# Editing a minibinder against a Piscirickettsiaceae sulfurtransferase

The target is a sulfurtransferase, or possibly one domain of it, from a Piscirickettsiaceae bacterium. Its site spans helices and loops, with exposed hydrophobic side chains bordered by charged ones.

Target sequence: MDISEIELDEYGFMKNHLQWSKAIGQALAKKDEIELTQAHWDIILFMQAYYDQYNHQPNARLFGQAIKKSLGAEKGSSIYLYKLFPDGPLKLANKYAGLPIPPSCI

Starting binder, 74 residues: QSEKEEAREVLREIIRRHKRAIREHKRRNGKLSKALEEILDEFKEMEKQSEPDIDTFDFEQFEKLINRLYRALQ

Structure prediction before any mutation:
Amino acid sequence: MDISEIELDEYGFMKNHLQWSKAIGQALAKKDEIELTQAHWDIILFMQAYYDQYNHQPNARLFGQAIKKSLGAEKGSSIYLYKLFPDGPLKLANKYAGLPIPPSCI
Amino acid sequence: QSEKEEAREVLREIIRRHKRAIREHKRRNGKLSKALEEILDEFKEMEKQSEPDIDTFDFEQFEKLINRLYRALQ
Repeated sequence: MDISEIELDEYGFMKNHLQWSKAIGQALAKKDEIELTQAHWDIILFMQAYYDQYNHQPNARLFGQAIKKSLGAEKGSSIYLYKLFPDGPLKLANKYAGLPIPPSCI
Repeated sequence: QSEKEEAREVLREIIRRHKRAIREHKRRNGKLSKALEEILDEFKEMEKQSEPDIDTFDFEQFEKLINRLYRALQ
């Protein structure tokens, strides 16, 4: 997938979230040298559902707690999430979801 | 126990990844900025303090430190 035509901000996050597709999310992750598995998609899609419902992002601590409530304790644990997203689970889940960079990640 | 040892190994790998990013920045620029020296020292301190018990590791502080690293690398 060629993402050269997608407008990205200075952090590499999408400026126009209406352009998002799963293929674009995969291409963004590939640039970070991350291969998205179903485990990654569970978290990415959770973040999209969260944003659709609340119209804002959690901080990192609330992110894990919200995942535990929705997807179970293992998936919300810090070690599990960092295995999937080494550069920061909240940051990368939002990046690959096509959402704005969370303010707590700036 | 084997679960804690696995968690410790995951954490060591993540820290090595970020230390490598710092070393590559130094190679490109010839020296580390004061900000990057401080960040490197904080990674070392967090790793050292968590070595006896991974359950004491502050992942919220860790994510903030990673974000500071990305800002300093720009």

The binder's first and third helices lie over target Ile79 and Tyr82, reaching the loop at Pro86 and Asp87 and the chain end at Cys105 and Ile106. All structures and binding effects here come from computation, not experiment. Each mutant is built on, and compared with, the best design so far, called the template.

## I14R and R17E

In the binder's first helix, Ile14 rests against target Tyr82, while Arg17 touches target Pro86 and forms a salt bridge with Asp87. Predicted binding is far weaker with these edits, and the model cannot place the mutant reliably. Glutamate may repel target Asp87, and arginine may suit the hydrophobic contact poorly.

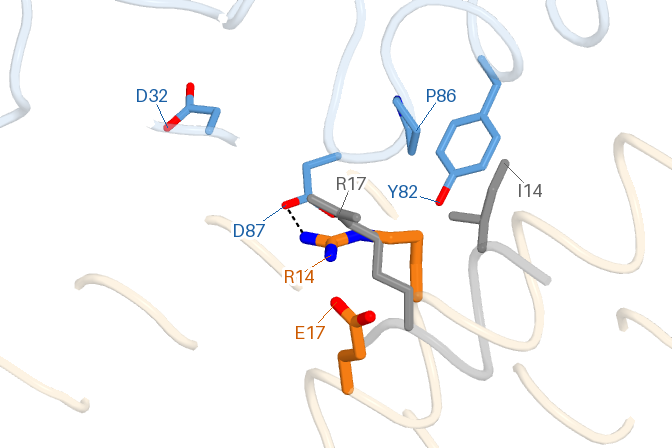
I14R and R17E, with old side chains gray, new ones orange, and target Asp32, Tyr82, Pro86 and Asp87 blue. Only one of the repeated predictions is pictured each time, with dashes for its possible hydrogen bonds; the text follows the consensus of the predictions, so the two can differ.

## E60Q and N67R

On the binder's third helix, Glu60 grazes target Arg61, and Asn67 hydrogen-bonds to target Lys91 while touching Cys105. Computed binding goes down. Gln60 remains peripheral, and Arg67 keeps target Cys105 but bonds to the Ser104 backbone. A long, positive side chain near target Lys91 may be unfavorable, though neither edit is tested alone.

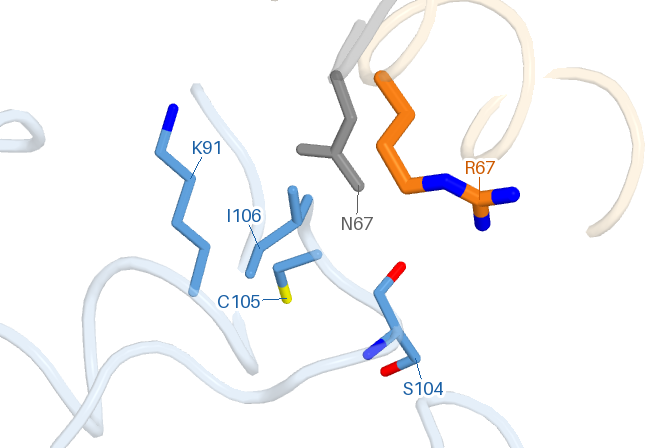
N67R beside target Lys91, Ser104, Cys105 and Ile106.

## F59Y and F62I

Both third-helix phenylalanines contact target Tyr82, and Phe59 also covers target Ser78 and Ile79. This mutant is far less likely to bind, by the model, and has no dependable pose. An added hydroxyl, a lost ring, or both could spoil the hydrophobic fit.

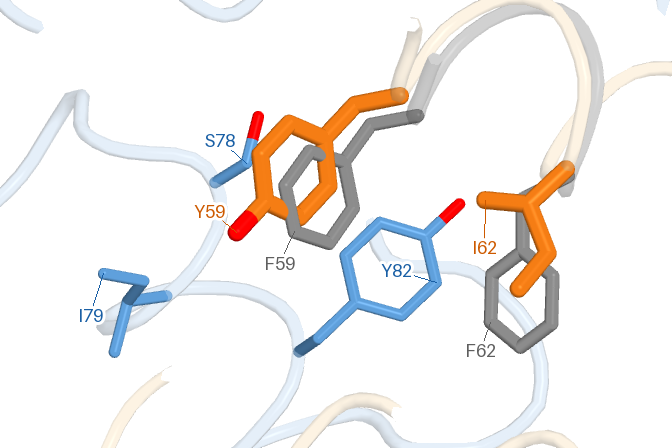
F59Y and F62I with target Ser78, Ile79 and Tyr82.

## V10W and E63W

Binder Val10 sits against target Ile79 and Lys83; binder Glu63 hydrogen-bonds to target Tyr82 and touches Gly88. Predicted affinity is much lower, and no convincing complex emerges. There is probably too little room for one or both tryptophans.

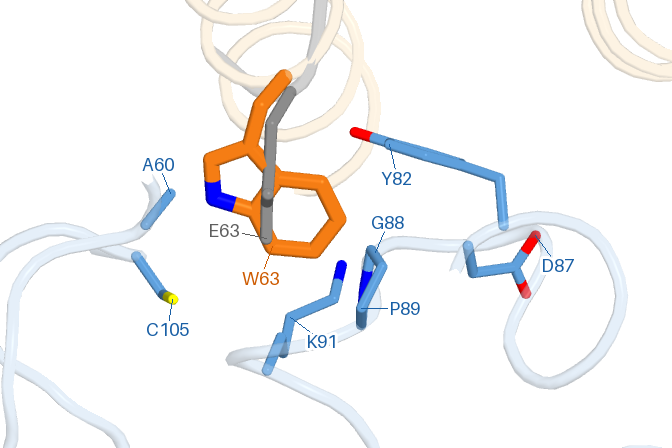
E63W overlaid on the template's pose, near target Tyr82, Gly88 and Lys91.

## Q1S

Gln1, at the binder's amino terminus, makes no lasting target contact. The mutant is predicted to bind more tightly and becomes the template. Ser1 makes no lasting contact either, but binder Tyr70 gains target Tyr11, and binder Glu63 leaves target Gly88. These distant shifts do not explain why serine helps.

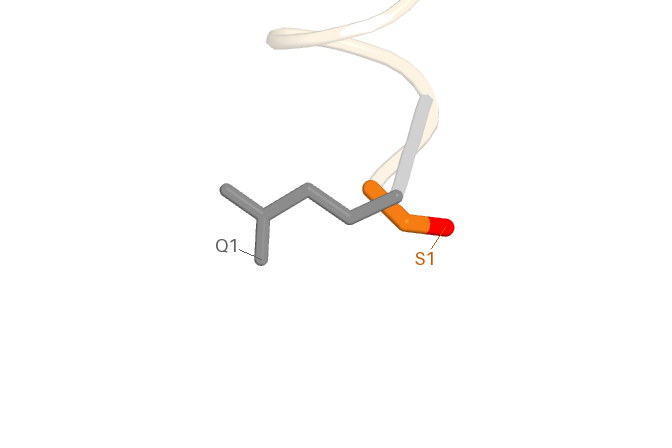
Q1S, with no target residue close enough to draw.

## N67D

In this template, binder Asn67 bonds to the target's Ser104 backbone and touches Cys105. Predicted binding is weaker with aspartate. Asp67 gains a salt bridge to target Lys91 and binder Glu63 adds contacts, but binder Tyr70 loses target Tyr11. Aspartate lacks the amide's hydrogen-bond donor, and the new charge pair may not repay the cost of shedding water.

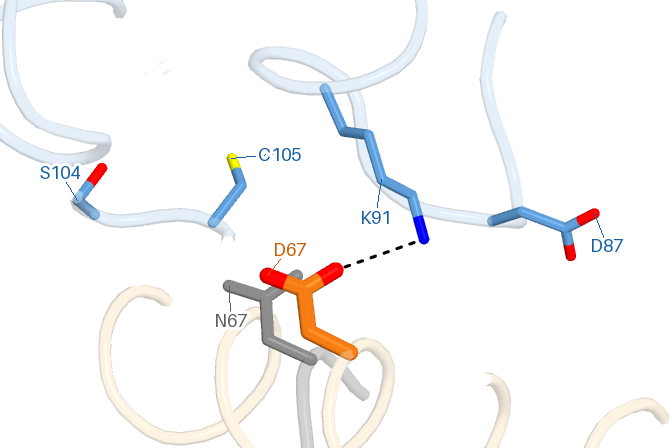
N67D among target Asp87, Lys91, Ser104 and Cys105.

## H18Q and I54V

First-helix His18 bonds to the target's Pro86 backbone and touches Asp87, while Ile54, in a binder loop, has no steady partner. Computed binding goes up, and both edits are carried forward. Gln18 hydrogen-bonds to target Asp87, and binder Val54 and Leu11 meet target Ile79. Binder Ile14 and Arg17 also reach target Pro86 and the Asp32 backbone, respectively. Either edit may help seat the first helix.

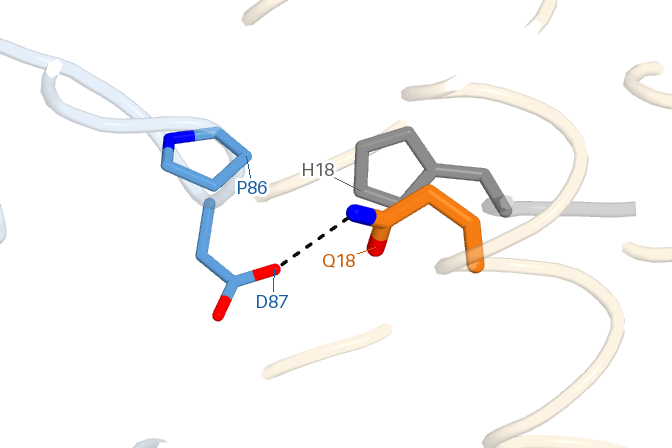
H18Q next to target Pro86 and Asp87.

## E63G

Binder Glu63 now only brushes target Ala60, Tyr82 and Leu90. With glycine, predicted affinity is lower. Gly63 just grazes target Tyr82, and binder Tyr70 loses target Phe13. Glycine's flexibility may destabilize the third helix.

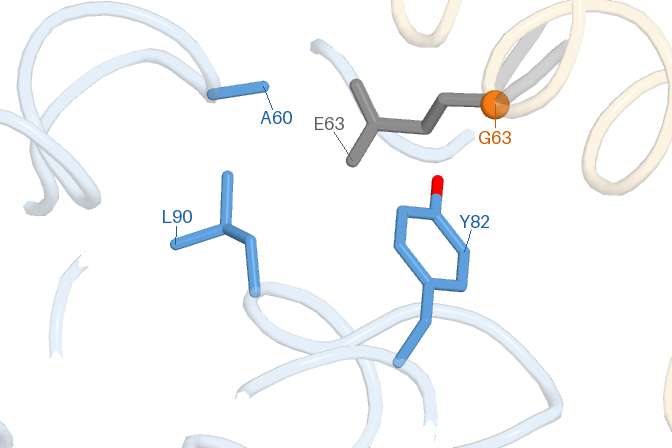
E63G with target Ala60, Tyr82 and Leu90.

## L11Q and Y70L

Binder Leu11 contacts target Ile79. Third-helix Tyr70 lies against target Tyr11, Phe13 and Lys91 and bonds to the Tyr11 backbone. The mutant is predicted to bind much more weakly. Gln11 has no steady contact, Leu70 keeps only target Tyr11, and binder Phe62 leaves target Tyr82. Reduced hydrophobic packing on both helices is a plausible cause.

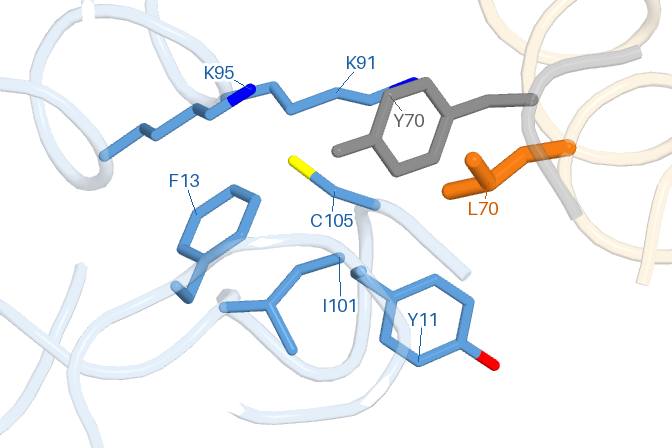
Y70L near target Tyr11, Phe13 and Lys91.

## L11H, R71E and Q74Y

Binder Leu11 meets target Ile79, Arg71 lies along target Ile106 and bonds to its backbone, and terminal Gln74 touches target Tyr11. Computed binding goes down sharply, leaving no trustworthy pose. Glutamate cannot replace arginine as a hydrogen-bond donor, and histidine is more polar than leucine, but any of the three edits could contribute.

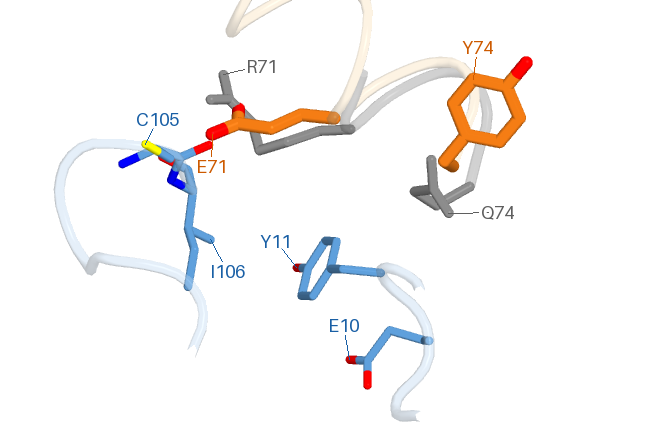
Q74Y and R71E overlaid on the template's pose, with target Glu10, Tyr11, Cys105 and Ile106.

## I66Y and Y70L

Third-helix Ile66 nestles against target Tyr82 and Asp87, a turn from where Tyr70 meets target Tyr11, Phe13 and Lys91. By the model, this mutant is much less likely to bind, and its placement is uncertain. Tyr66 may crowd the interface, while Leu70 gives up a flat packing surface.

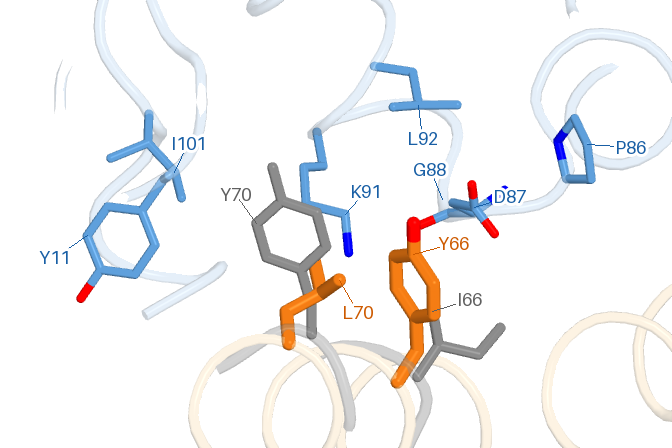
I66Y and Y70L overlaid on the template's pose, near target Tyr11, Asp87 and Lys91.

## R17F and F62M

Binder Arg17 pairs with target Asp87, touches Pro86 and bonds to the Asp32 backbone; binder Phe62 leans on target Tyr82. Predicted affinity is far lower. Phe17 still touches target Pro86 and Asp87, and Met62 retains target Tyr82. Losing arginine's polar bonds is a likely cause, though methionine may also fit less well.

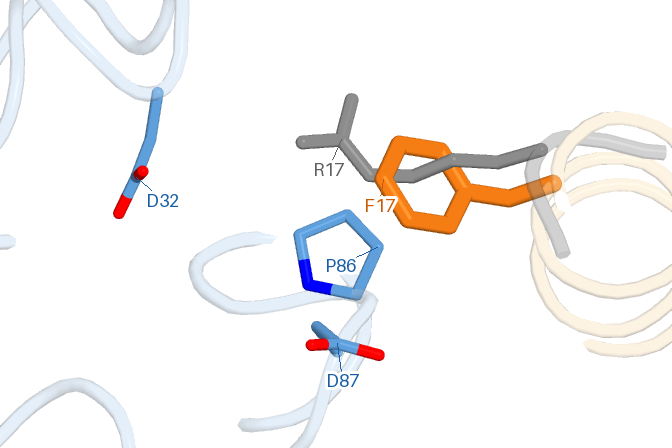
R17F facing target Asp32, Pro86 and Asp87.

## F59E, E63L and N67W

Along the binder's third helix, Phe59 covers target Ser78, Ile79 and Tyr82, Glu63 skims the surface, and Asn67 engages target Lys91 and Cys105. Predicted binding is much weaker, with no reliable complex to inspect. A charge against the hydrophobic patch and a bulky Trp67 are both plausible liabilities.

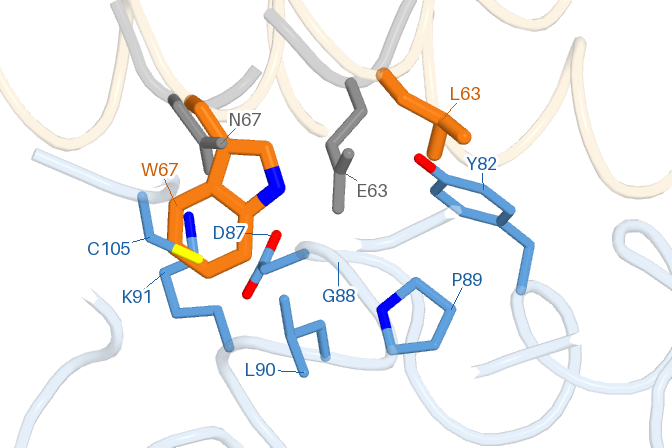
N67W and E63L overlaid on the template's pose, near target Tyr82, Leu90, Lys91 and Cys105.

## R17N and Y70D

Binder Arg17 engages target Asp32, Pro86 and Asp87, and binder Tyr70 contacts target Tyr11, Phe13 and Lys91. Computed binding goes down steeply. Asn17 has no steady partner, Asp70 scarcely reaches target Lys91, and binder Arg71 loses its hydrogen bond to target Ile106. Both replacements seem too short, and they give up a positive charge and an aromatic ring.

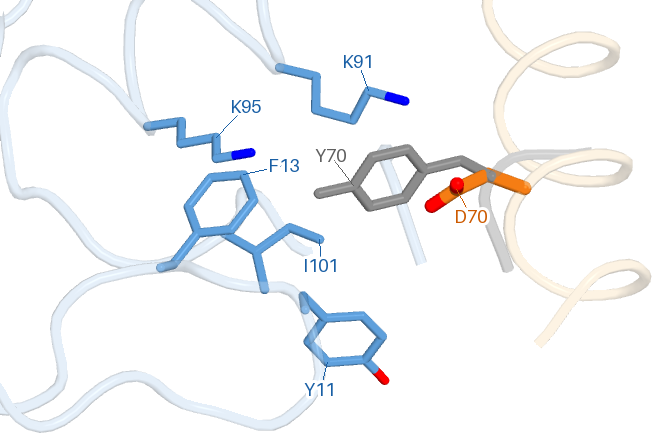
Y70D with target Tyr11, Phe13 and Lys91.

## A7E, I14A and Y70F

On the binder, Ala7 touches target Ile79, Ile14 touches target Tyr82 and Pro86, and Tyr70 both packs against and hydrogen-bonds to target Tyr11. Predicted affinity is higher, so all three edits enter the template. Glu7 keeps target Ile79, Ala14 keeps only target Pro86, and Phe70 contacts target Tyr11, Ile101 and Ile106. Binder Val10 gains target Tyr82, and binder Arg20 forms a salt bridge with target Glu33. Losing the hydroxyl may let the ring settle among the isoleucines, and alanine may let the first helix shift, but the edits' contributions cannot be separated.

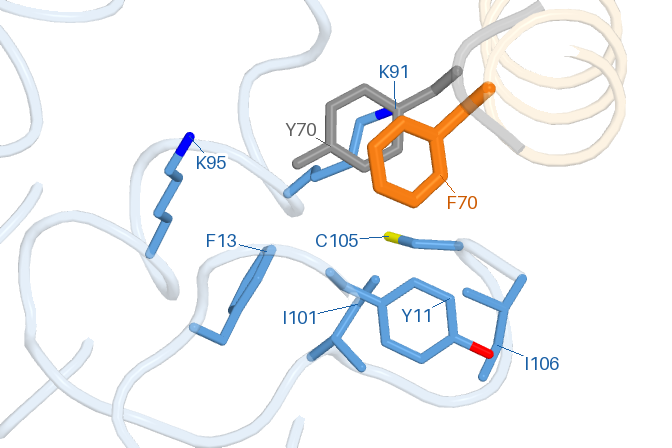
Y70F among target Tyr11, Phe13, Ile101 and Ile106.

## N29H and N67D

First-helix Asn29 has no stable target contact, while binder Asn67 bonds to the target's Ser104 backbone and touches Cys105. The mutant is predicted to bind far more weakly. His29 finds no partner, Asp67 retains only target Cys105, and binder Phe70 loses target Ile106. The earlier N67D result casts suspicion on aspartate, though His29 may add to the loss.

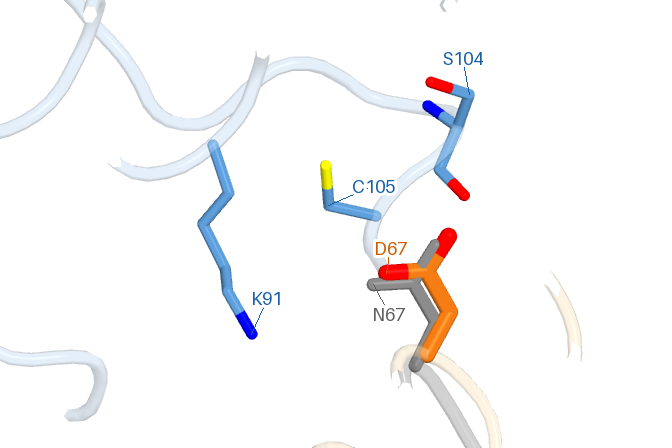
N67D beside target Lys91, Ser104 and Cys105.

## Q1S, A7E, I14A, H18Q, I54V and Y70F together

The best design carries these six edits. Its predicted binding is far stronger than the starting binder's, and its interface is modelled with confidence.

Final sequence: SSEKEEEREVLREAIRRQKRAIREHKRRNGKLSKALEEILDEFKEMEKQSEPDVDTFDFEQFEKLINRLFRALQ

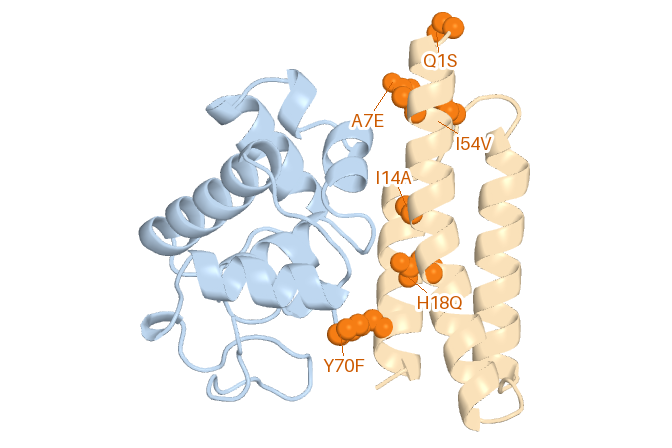
The final complex, with the target pale blue, the binder pale orange and side chains that differ from the start as orange spheres.

## What this target wants from a binder

The predictions favor hydrophobic cover over target Ile79 and Tyr82, supplied by binder Val10, Leu11, Phe59, Phe62 and Ile66. Nearby, binder position 14 can be as small as alanine.

At the target's acidic edge, they favor long hydrogen-bond donors and positive charge: binder Arg17 and Gln18 against target Asp87, and binder Arg20 against target Glu33. Near the target's carboxyl end, they favor a small neutral amide at binder position 67, an aromatic ring at 70 facing target Tyr11, Ile101 and Ile106, and arginine at 71.

Single edits argue against glycine at binder position 63 and aspartate at 67, even when the latter adds a salt bridge. Combined edits suggest, with less certainty about each position, avoiding bulky rings at binder positions 10, 66 and 67, more polar residues at 11 and 59, non-aromatic residues at 62 and 70, and the loss of arginine at 17 or 71.